The surface covered by the binder spanned a set of strands, their adjoining loops and a neighbouring helix, with hydrophobic side chains lying among charged ones. It belonged to a DUF5675 domain-containing protein from Bacteroidales. Structures and outcomes alike were computed, so each verdict on binding is a prediction rather than a measurement.

Target sequence: MELTLNRIVKDKAYTLGKLLVDGEEFCHTLEPRWRSPEARKVPGRTAIPAGRYPVVITLSPKFKQWLPLLLHVPNFEGIRIHAGNTVKDTKGCILVGENTEKGVLSDSRLWVDRLKQRIVDAKERGEGVWITVDN

Starting binder: QELDLAKIFQRLIQILKNGATAKTLKAAYRYLRKAGMSERQAKKIVKYFKSVKDNAKEFRKLFKGGKKRGAALFKDFYYEANQ

Predicted starting complex, target first:
Amino acid sequence: MELTLNRIVKDKAYTLGKLLVDGEEFCHTLEPRWRSPEARKVPGRTAIPAGRYPVVITLSPKFKQWLPLLLHVPNFEGIRIHAGNTVKDTKGCILVGENTEKGVLSDSRLWVDRLKQRIVDAKERGEGVWITVDN
Amino acid sequence: QELDLAKIFQRLIQILKNGATAKTLKAAYRYLRKAGMSERQAKKIVKYFKSVKDNAKEFRKLFKGGKKRGAALFKDFYYEANQ
Repeated sequence: MELTLNRIVKDKAYTLGKLLVDGEEFCHTLEPRWRSPEARKVPGRTAIPAGRYPVVITLSPKFKQWLPLLLHVPNFEGIRIHAGNTVKDTKGCILVGENTEKGVLSDSRLWVDRLKQRIVDAKERGEGVWITVDN
Repeated sequence: QELDLAKIFQRLIQILKNGATAKTLKAAYRYLRKAGMSERQAKKIVKYFKSVKDNAKEFRKLFKGGKKRGAALFKDFYYEANQ
């Protein structure tokens, strides 16, 4: 199963994207501010680098639920896909939901649950799950 | 190594069939060490199964989805533990 995160708005405060599941539009994403690879990383306020990352589902101690986790993200640890409404809800993790206002996601828990189901079903079929983060 | 993880998962299910108690978690730890996992890896996996027990809803999902789902999710735990 291939996830694609296409970053479509690079605001000063946040990065809005579109998430595709196997090439089909799925939902919107929200991340911290995107910074060029040459720019200084601001801890907790920087979007992860573009790249292709393996995705696993494991128990999050913080959220006490099973959540997607991106592996091998350079210079980042614990990058998950989880629920949230604004950039204040992330320090580098990817939020998912429906973009209803500038820099705002709604129905985030619903979209996390839908994404989790797609990933678990793919894993159950013996498929690897990957995310390509594209600038 | 994928065959080893699936075999290990099936054995863990058998060890834990009557619940994730102190006795069964200790048995799971010993099995993981004998199967070739390091002390750190075995402790992390056992701690995870204890945490799943403490969240009874998520524990039931792990085993209720069948052997295929359980094996796939155990493989994911192994990958996180080796990250």

The binder's helix 3 lay against the target's Leu59 and Trp66, while helix 4 ran across both the strands and the target helix. Each trial was compared with the parent sequence, the best design up to that point. Throughout, mutated residues belong to the binder and their contact partners to the target.

Trial 1 combined p.Leu62Phe in helix 3 with p.Arg69Tyr in helix 4. Leu62 had rested on Trp66, and Arg69 had lain against Val120 and formed salt bridges with Asp121 and Glu124. Predicted affinity decreased sharply, and the model could not place the binder reliably. Losing the charge pairs may have been responsible.

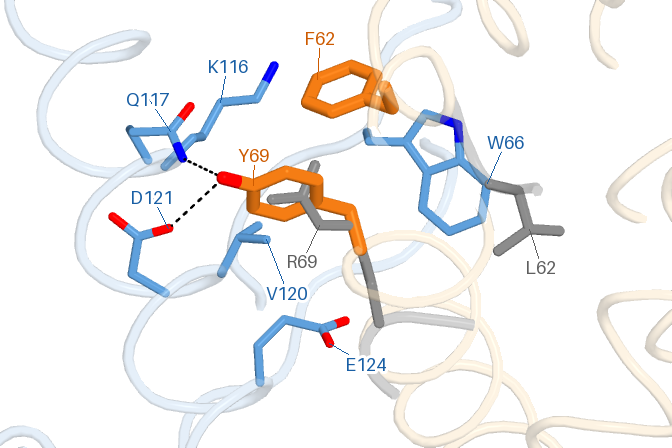
Mutations p.Arg69Tyr and p.Leu62Phe near Trp66, Asp121 and Glu124, with old side chains gray, new ones orange and target residues blue. Only one of the repeated predictions is pictured each time, with dashes for its possible hydrogen bonds; the discussion ignores those that don't recur across predictions.

Trial 2 made p.Leu62Ile and p.Arg69Lys at the same sites and added p.Glu80Asn, where the glutamate had hydrogen-bonded to Thr58 and paired with the target's Arg80. The variant came out far behind in the prediction, with no dependable binding position. Keeping a positive charge at 69 was not enough in this combination.

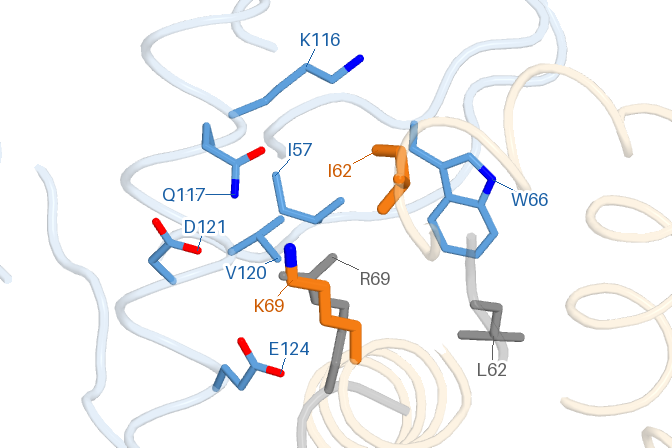
Mutations p.Arg69Lys and p.Leu62Ile near Trp66, Asp121 and Glu124.

Trial 3 altered helix 3 through p.Ser51Ile, p.Glu58Gln and p.Leu62Phe. Ser51 had grazed Leu59, and the other two had touched Trp66. Predicted binding was improved, making this the parent sequence. Ile51 packed against Leu59, Gln58 had no lasting partner, and Phe62 reached Ile57, Trp66, Lys116 and Val120. The binder's Phe59 and Phe63 also joined the interface. Broader hydrophobic burial probably helped, and the result cast suspicion on p.Arg69Tyr in trial 1.

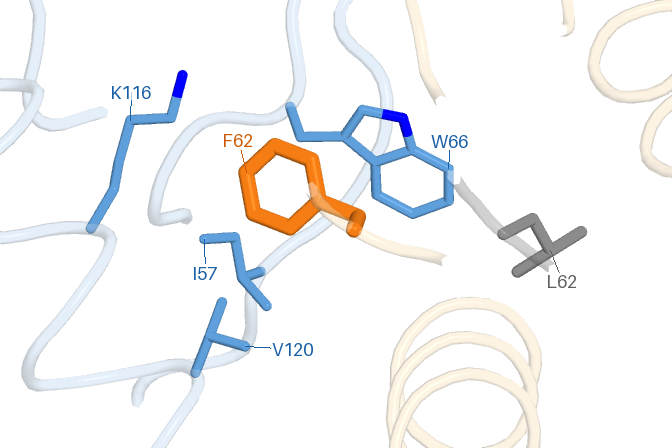
Mutation p.Leu62Phe among Ile57, Trp66, Lys116 and Val120, with the old binder superimposed on the new pose.

Trial 4 introduced p.Asp76Ile and p.Phe77Ser in helix 4. Asp76 had contacted Val56, hydrogen-bonded to the Ile57 backbone and paired with Lys123, whereas Phe77 had only brushed Thr58. The variant underperformed badly in silico and could not be positioned with confidence. Isoleucine can make neither of aspartate's polar interactions, a plausible cause.

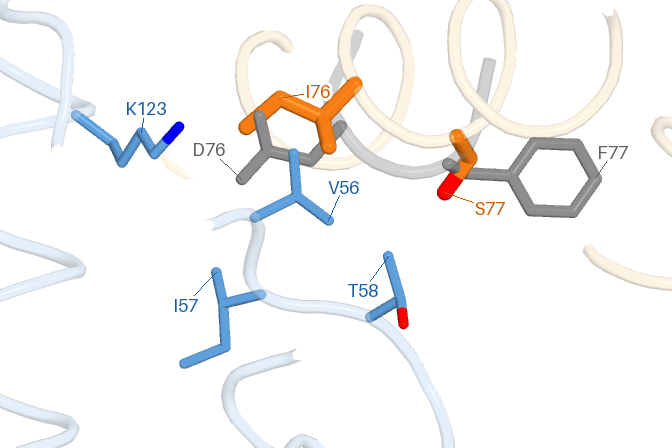
Mutations p.Asp76Ile and p.Phe77Ser near Ile57, Thr58 and Lys123, with the variant overlaid on the earlier pose.

In trial 5, p.Phe62Val, p.Arg69Gln and p.Asp76Tyr replaced the ring on Trp66 and both residues that formed salt bridges with the target helix. Predicted affinity decreased greatly, again leaving the binding position uncertain. Any of the three losses could have mattered.

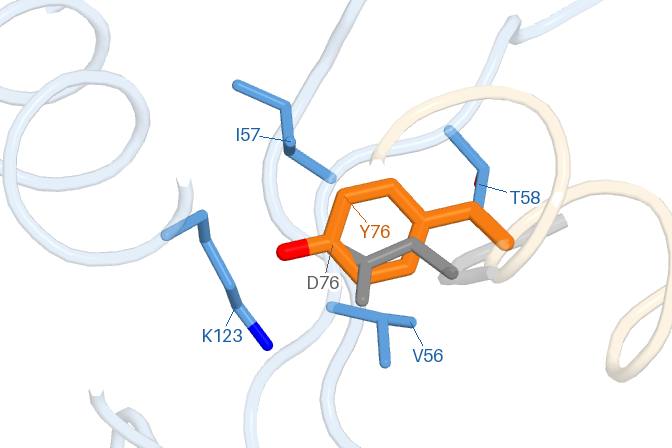
Mutation p.Asp76Tyr near Val56, Ile57 and Lys123, with the variant overlaid on the earlier pose.

Trial 6 brought p.Leu73Val, p.Glu80Leu and p.Gln83Asn. Leu73 had covered Ile57 and Trp66, Glu80 had engaged Thr58 and Arg80, and the terminal Gln83 had touched Leu71. The result was far inferior by the score. Val73 kept both partners, but Asn83 lost contact and Leu80 met only Leu71. Giving up the glutamate's hydrogen bond and salt bridge was probably costly.

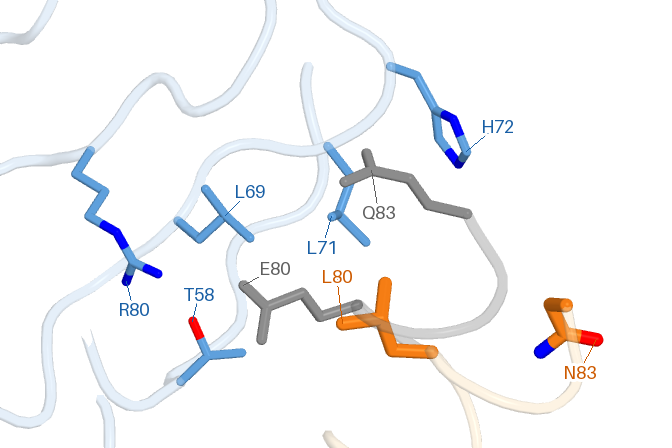
Mutations p.Glu80Leu and p.Gln83Asn near Thr58, Leu71 and Arg80.

Trial 7 tested p.Phe62Tyr and p.Arg69Tyr, replacing the ring between Trp66 and the target helix and the arginine paired with Asp121 and Glu124. Predicted binding was reduced. Tyr62 retained only Trp66, while Tyr69 hydrogen-bonded to Gln117 and Asp121. Those neutral bonds may have been a poor exchange for salt bridges.

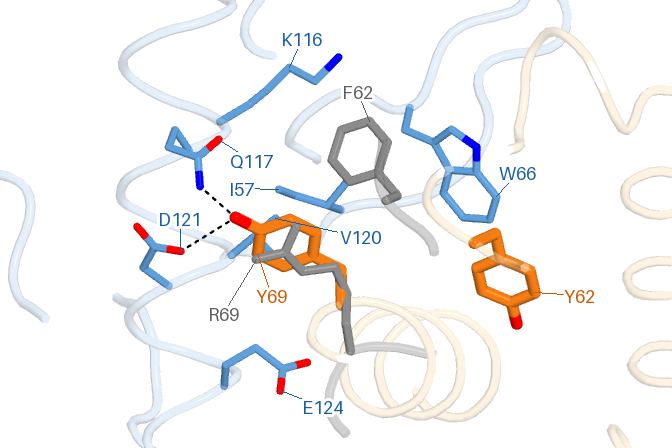
Mutations p.Arg69Tyr and p.Phe62Tyr near Trp66, Gln117, Asp121 and Glu124.

Trial 8 paired p.Ala72Val with p.Phe77Gln in helix 4, where Ala72 had touched Lys123 and Phe77 had skimmed Thr58. The pair outperformed the parent sequence in silico and was carried forward. Val72 contacted both Lys123 and Glu124, and Gln77 packed on Thr58 and hydrogen-bonded to the Leu59 backbone. An amide suits exposed strand backbone, and these gains apparently outweighed Phe62 slipping off Ile57 and Lys116.

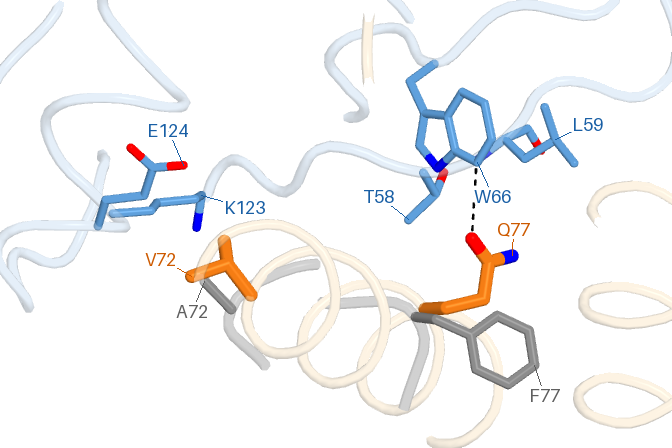
Mutations p.Ala72Val and p.Phe77Gln near Thr58, Leu59, Lys123 and Glu124.

Trial 9 applied p.Tyr48Trp, p.Phe62Val and p.Phe63Tyr to three helix 3 rings on Trp66, the first of which also touched Leu59. The design fell far behind in the prediction. Trp48 and Val62 kept their partners, but Tyr63 and the binder's Val52 left Trp66. Thinner coverage of the tryptophan was a possible reason.

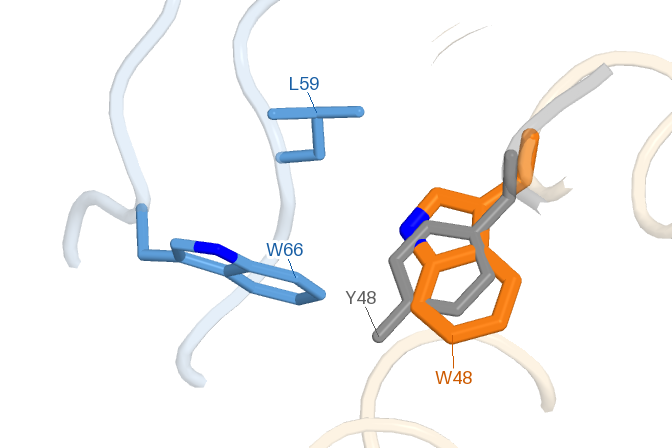
Mutation p.Tyr48Trp beside Leu59 and Trp66.

Trial 10 comprised p.Lys68His, p.Arg69His and p.Val72Asp. All three helix 4 residues had engaged Glu124, through a backbone hydrogen bond, a salt bridge and packing, respectively. Predicted affinity decreased steeply. His68 lay against the target helix, but His69 and Asp72 had no stable partners, and the binder's Tyr79 left Val56. Removing positive charge and adding negative charge probably suited this acidic patch poorly.

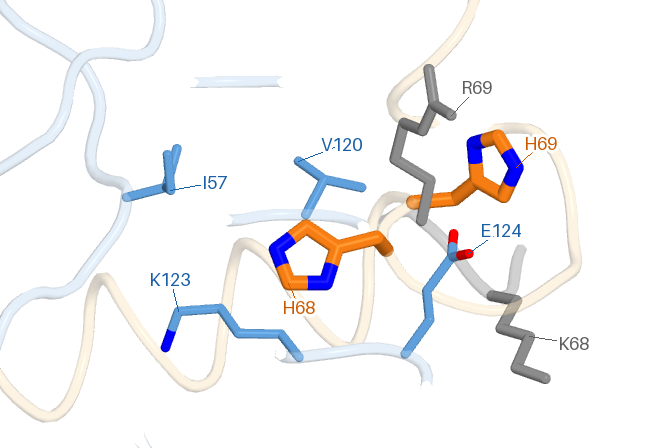
Mutations p.Lys68His and p.Arg69His near Val120, Lys123 and Glu124, with the old binder superimposed on the new pose.

Trial 11 joined p.Val72Asn with p.Leu73Phe. The valine had sat on Lys123 and Glu124, the leucine on Ile57 and Trp66. Predicted binding was much reduced. Asn72 only grazed its partners, while Phe73 added Val120. The polar amide may have packed less well than valine, or the ring may have crowded the interface.

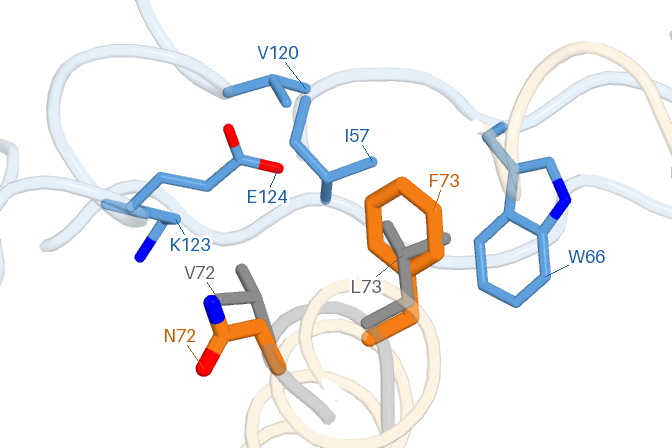
Mutations p.Leu73Phe and p.Val72Asn near Ile57, Trp66, Val120, Lys123 and Glu124.

Trial 12 carried p.Lys68Glu, p.Arg69Met and p.Gln83Arg, changing two basic residues bound to Glu124 and the glutamine on Leu71. This variant was markedly inferior by the score. Arg83 hydrogen-bonded to His72, but Met69 kept only Val120, and Glu68 placed a negative charge beside Glu124. Repulsion where there had been attraction was the likely problem.

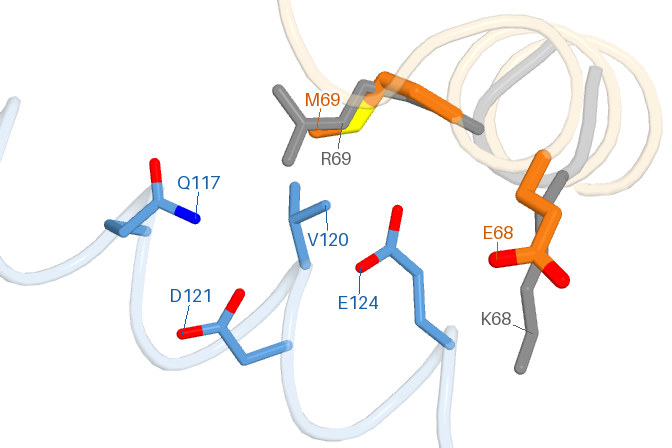
Mutations p.Arg69Met and p.Lys68Glu near Val120, Asp121 and Glu124.

Trial 13 made p.Asn55Gln and p.Gln58Tyr at helix 3 positions that had lightly touched Lys64. It underperformed in silico. Neither replacement held a target contact, and so small a change did little to explain the result.

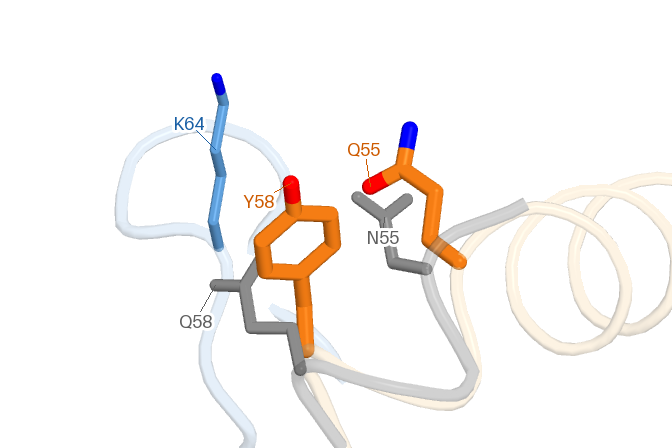
Mutations p.Gln58Tyr and p.Asn55Gln near Lys64.

Trial 14 grouped p.Phe59Arg, p.Phe62Met and p.Val72Ala. Both rings had touched Trp66, with Phe59 also on the target's Leu59 and Lys64, and Val72 had spanned Lys123 and Glu124. Predicted affinity decreased. Arg59 lost contact, Met62 stayed on Trp66, and Ala72 kept only Lys123. The binder's Lys61 also approached the like-charged Lys116. Reduced hydrophobic packing probably contributed.

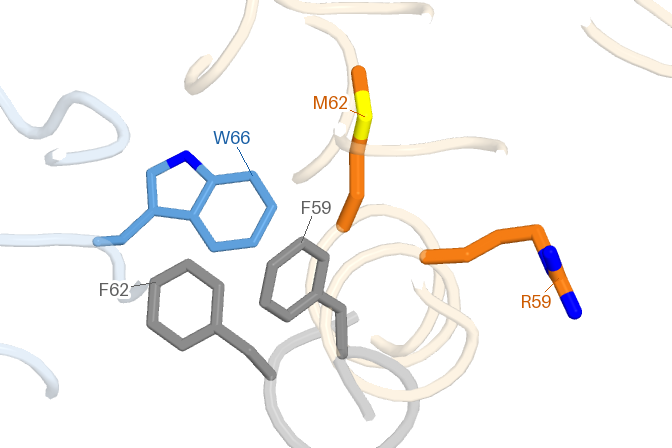
Mutations p.Phe62Met and p.Phe59Arg near Trp66, with the old binder superimposed on the new pose.

Trial 15 combined p.Phe63Tyr, at a ring on Trp66, with p.Gly70Ala, at a helix 4 position without a target partner. It came out ahead in the prediction and became the parent sequence. Tyr63 stayed on Trp66, Ala70 remained clear of the target, and Phe62 regained Ile57 and Lys116. Alanine favors helices more than glycine does and may have steadied the fold. Tyr63, also present in trial 9, was evidently acceptable here.

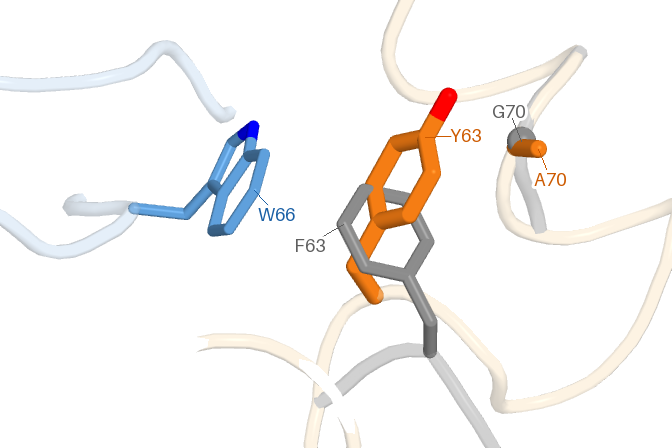
Mutations p.Phe63Tyr and p.Gly70Ala near Trp66.

Trial 16 placed p.Ala6Asp and p.Ile13Tyr in helix 1, where neither original residue had a steady target contact. Predicted binding was greatly reduced. The replacements also stayed off the target, yet the binder's Tyr63 lost Trp66, suggesting an indirect effect through the fold.

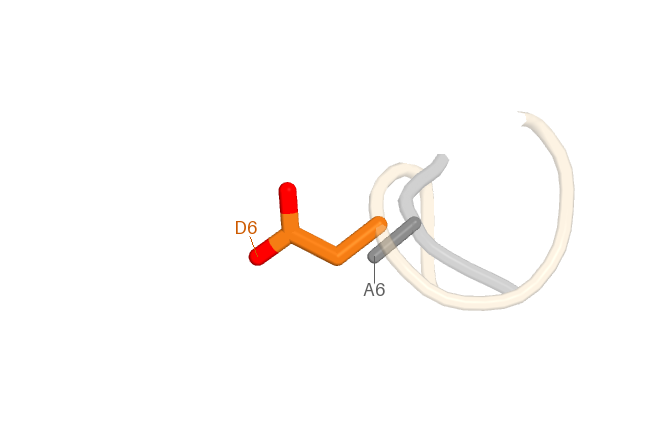
Mutation p.Ala6Asp, with no target residue near enough to be drawn.

Trial 17 coupled p.Ile13Tyr, away from the interface, with p.Tyr79Ile, whose ring had lain on Val56. The variant was far inferior by the score. Ile79 still touched Val56, but the binder's Gln83 lost its hydrogen bond to the His72 backbone. Tyr13, shared with trial 16, was a suspect, though never tested alone.

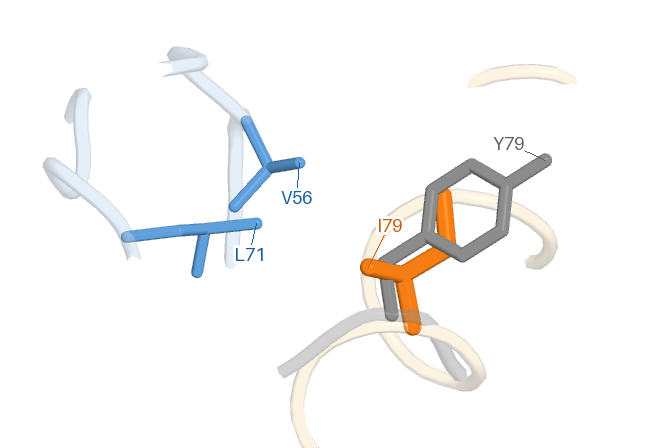
Mutation p.Tyr79Ile near Val56 and Leu71.

Trial 18 introduced p.Tyr48Arg and p.Lys61Glu in helix 3. Tyr48 had covered Leu59 and Trp66, while Lys61 had no steady partner. Predicted affinity decreased substantially. Glu61 made no lasting contact. Arg48 hydrogen-bonded to the Leu59 backbone and reached Pro61, but left Trp66 and approached the target's Arg80. Lost aromatic packing and charge repulsion were plausible causes.

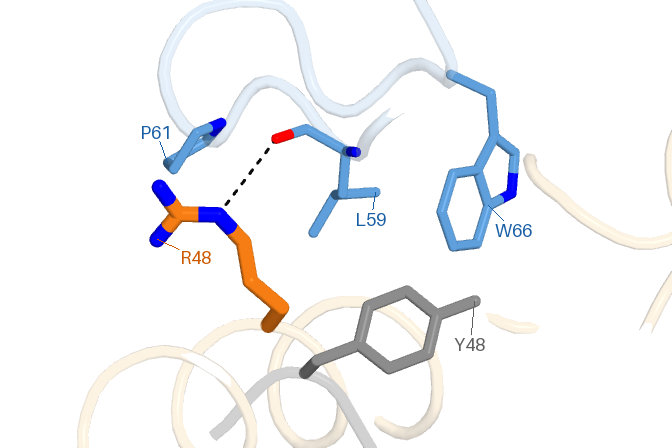
Mutations at the interface: p.Tyr48Arg near Leu59, Pro61 and Trp66.

The best design was that of trial 15, carrying p.Ser51Ile, p.Glu58Gln, p.Leu62Phe, p.Phe63Tyr, p.Gly70Ala, p.Ala72Val and p.Phe77Gln. It far outperformed the starting binder in silico, with a confidently modelled interface.

Final binder: QELDLAKIFQRLIQILKNGATAKTLKAAYRYLRKAGMSERQAKKIVKYFKIVKDNAKQFRKFYKGGKKRAAVLFKDQYYEANQ

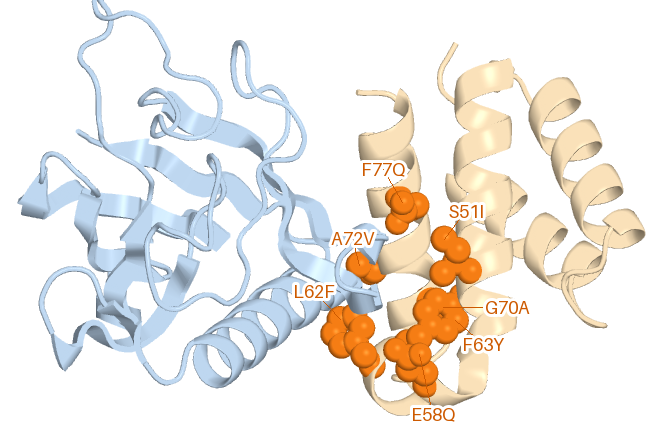
The final complex, with the target pale blue, the binder pale orange and side chains that differ from the start as orange spheres.

Because mutations always came in groups, preferences at single positions remained inferences. The predictions favored hydrophobic coverage of the target's Trp66, Leu59 and Ile57, supplied by the binder's Tyr48, Ile51, Val52, Phe59, Phe62, Tyr63 and Leu73, with phenylalanine preferred at 62. Along helix 4 they favored matched charges: binder Lys68 and Arg69 toward target Glu124, binder Asp76 toward Lys123, and binder Glu80 toward Thr58 and Arg80. A compact hydrophobic residue at binder position 72 and a hydrogen-bonding amide at 77 completed the pattern. The changes to avoid, by these predictions, were replacing the salt-bridging residues, setting like charges near the target's Glu124 or Arg80, stripping rings from around its Trp66, and putting bulky or charged residues at binder positions 6 and 13, far from the target though they were.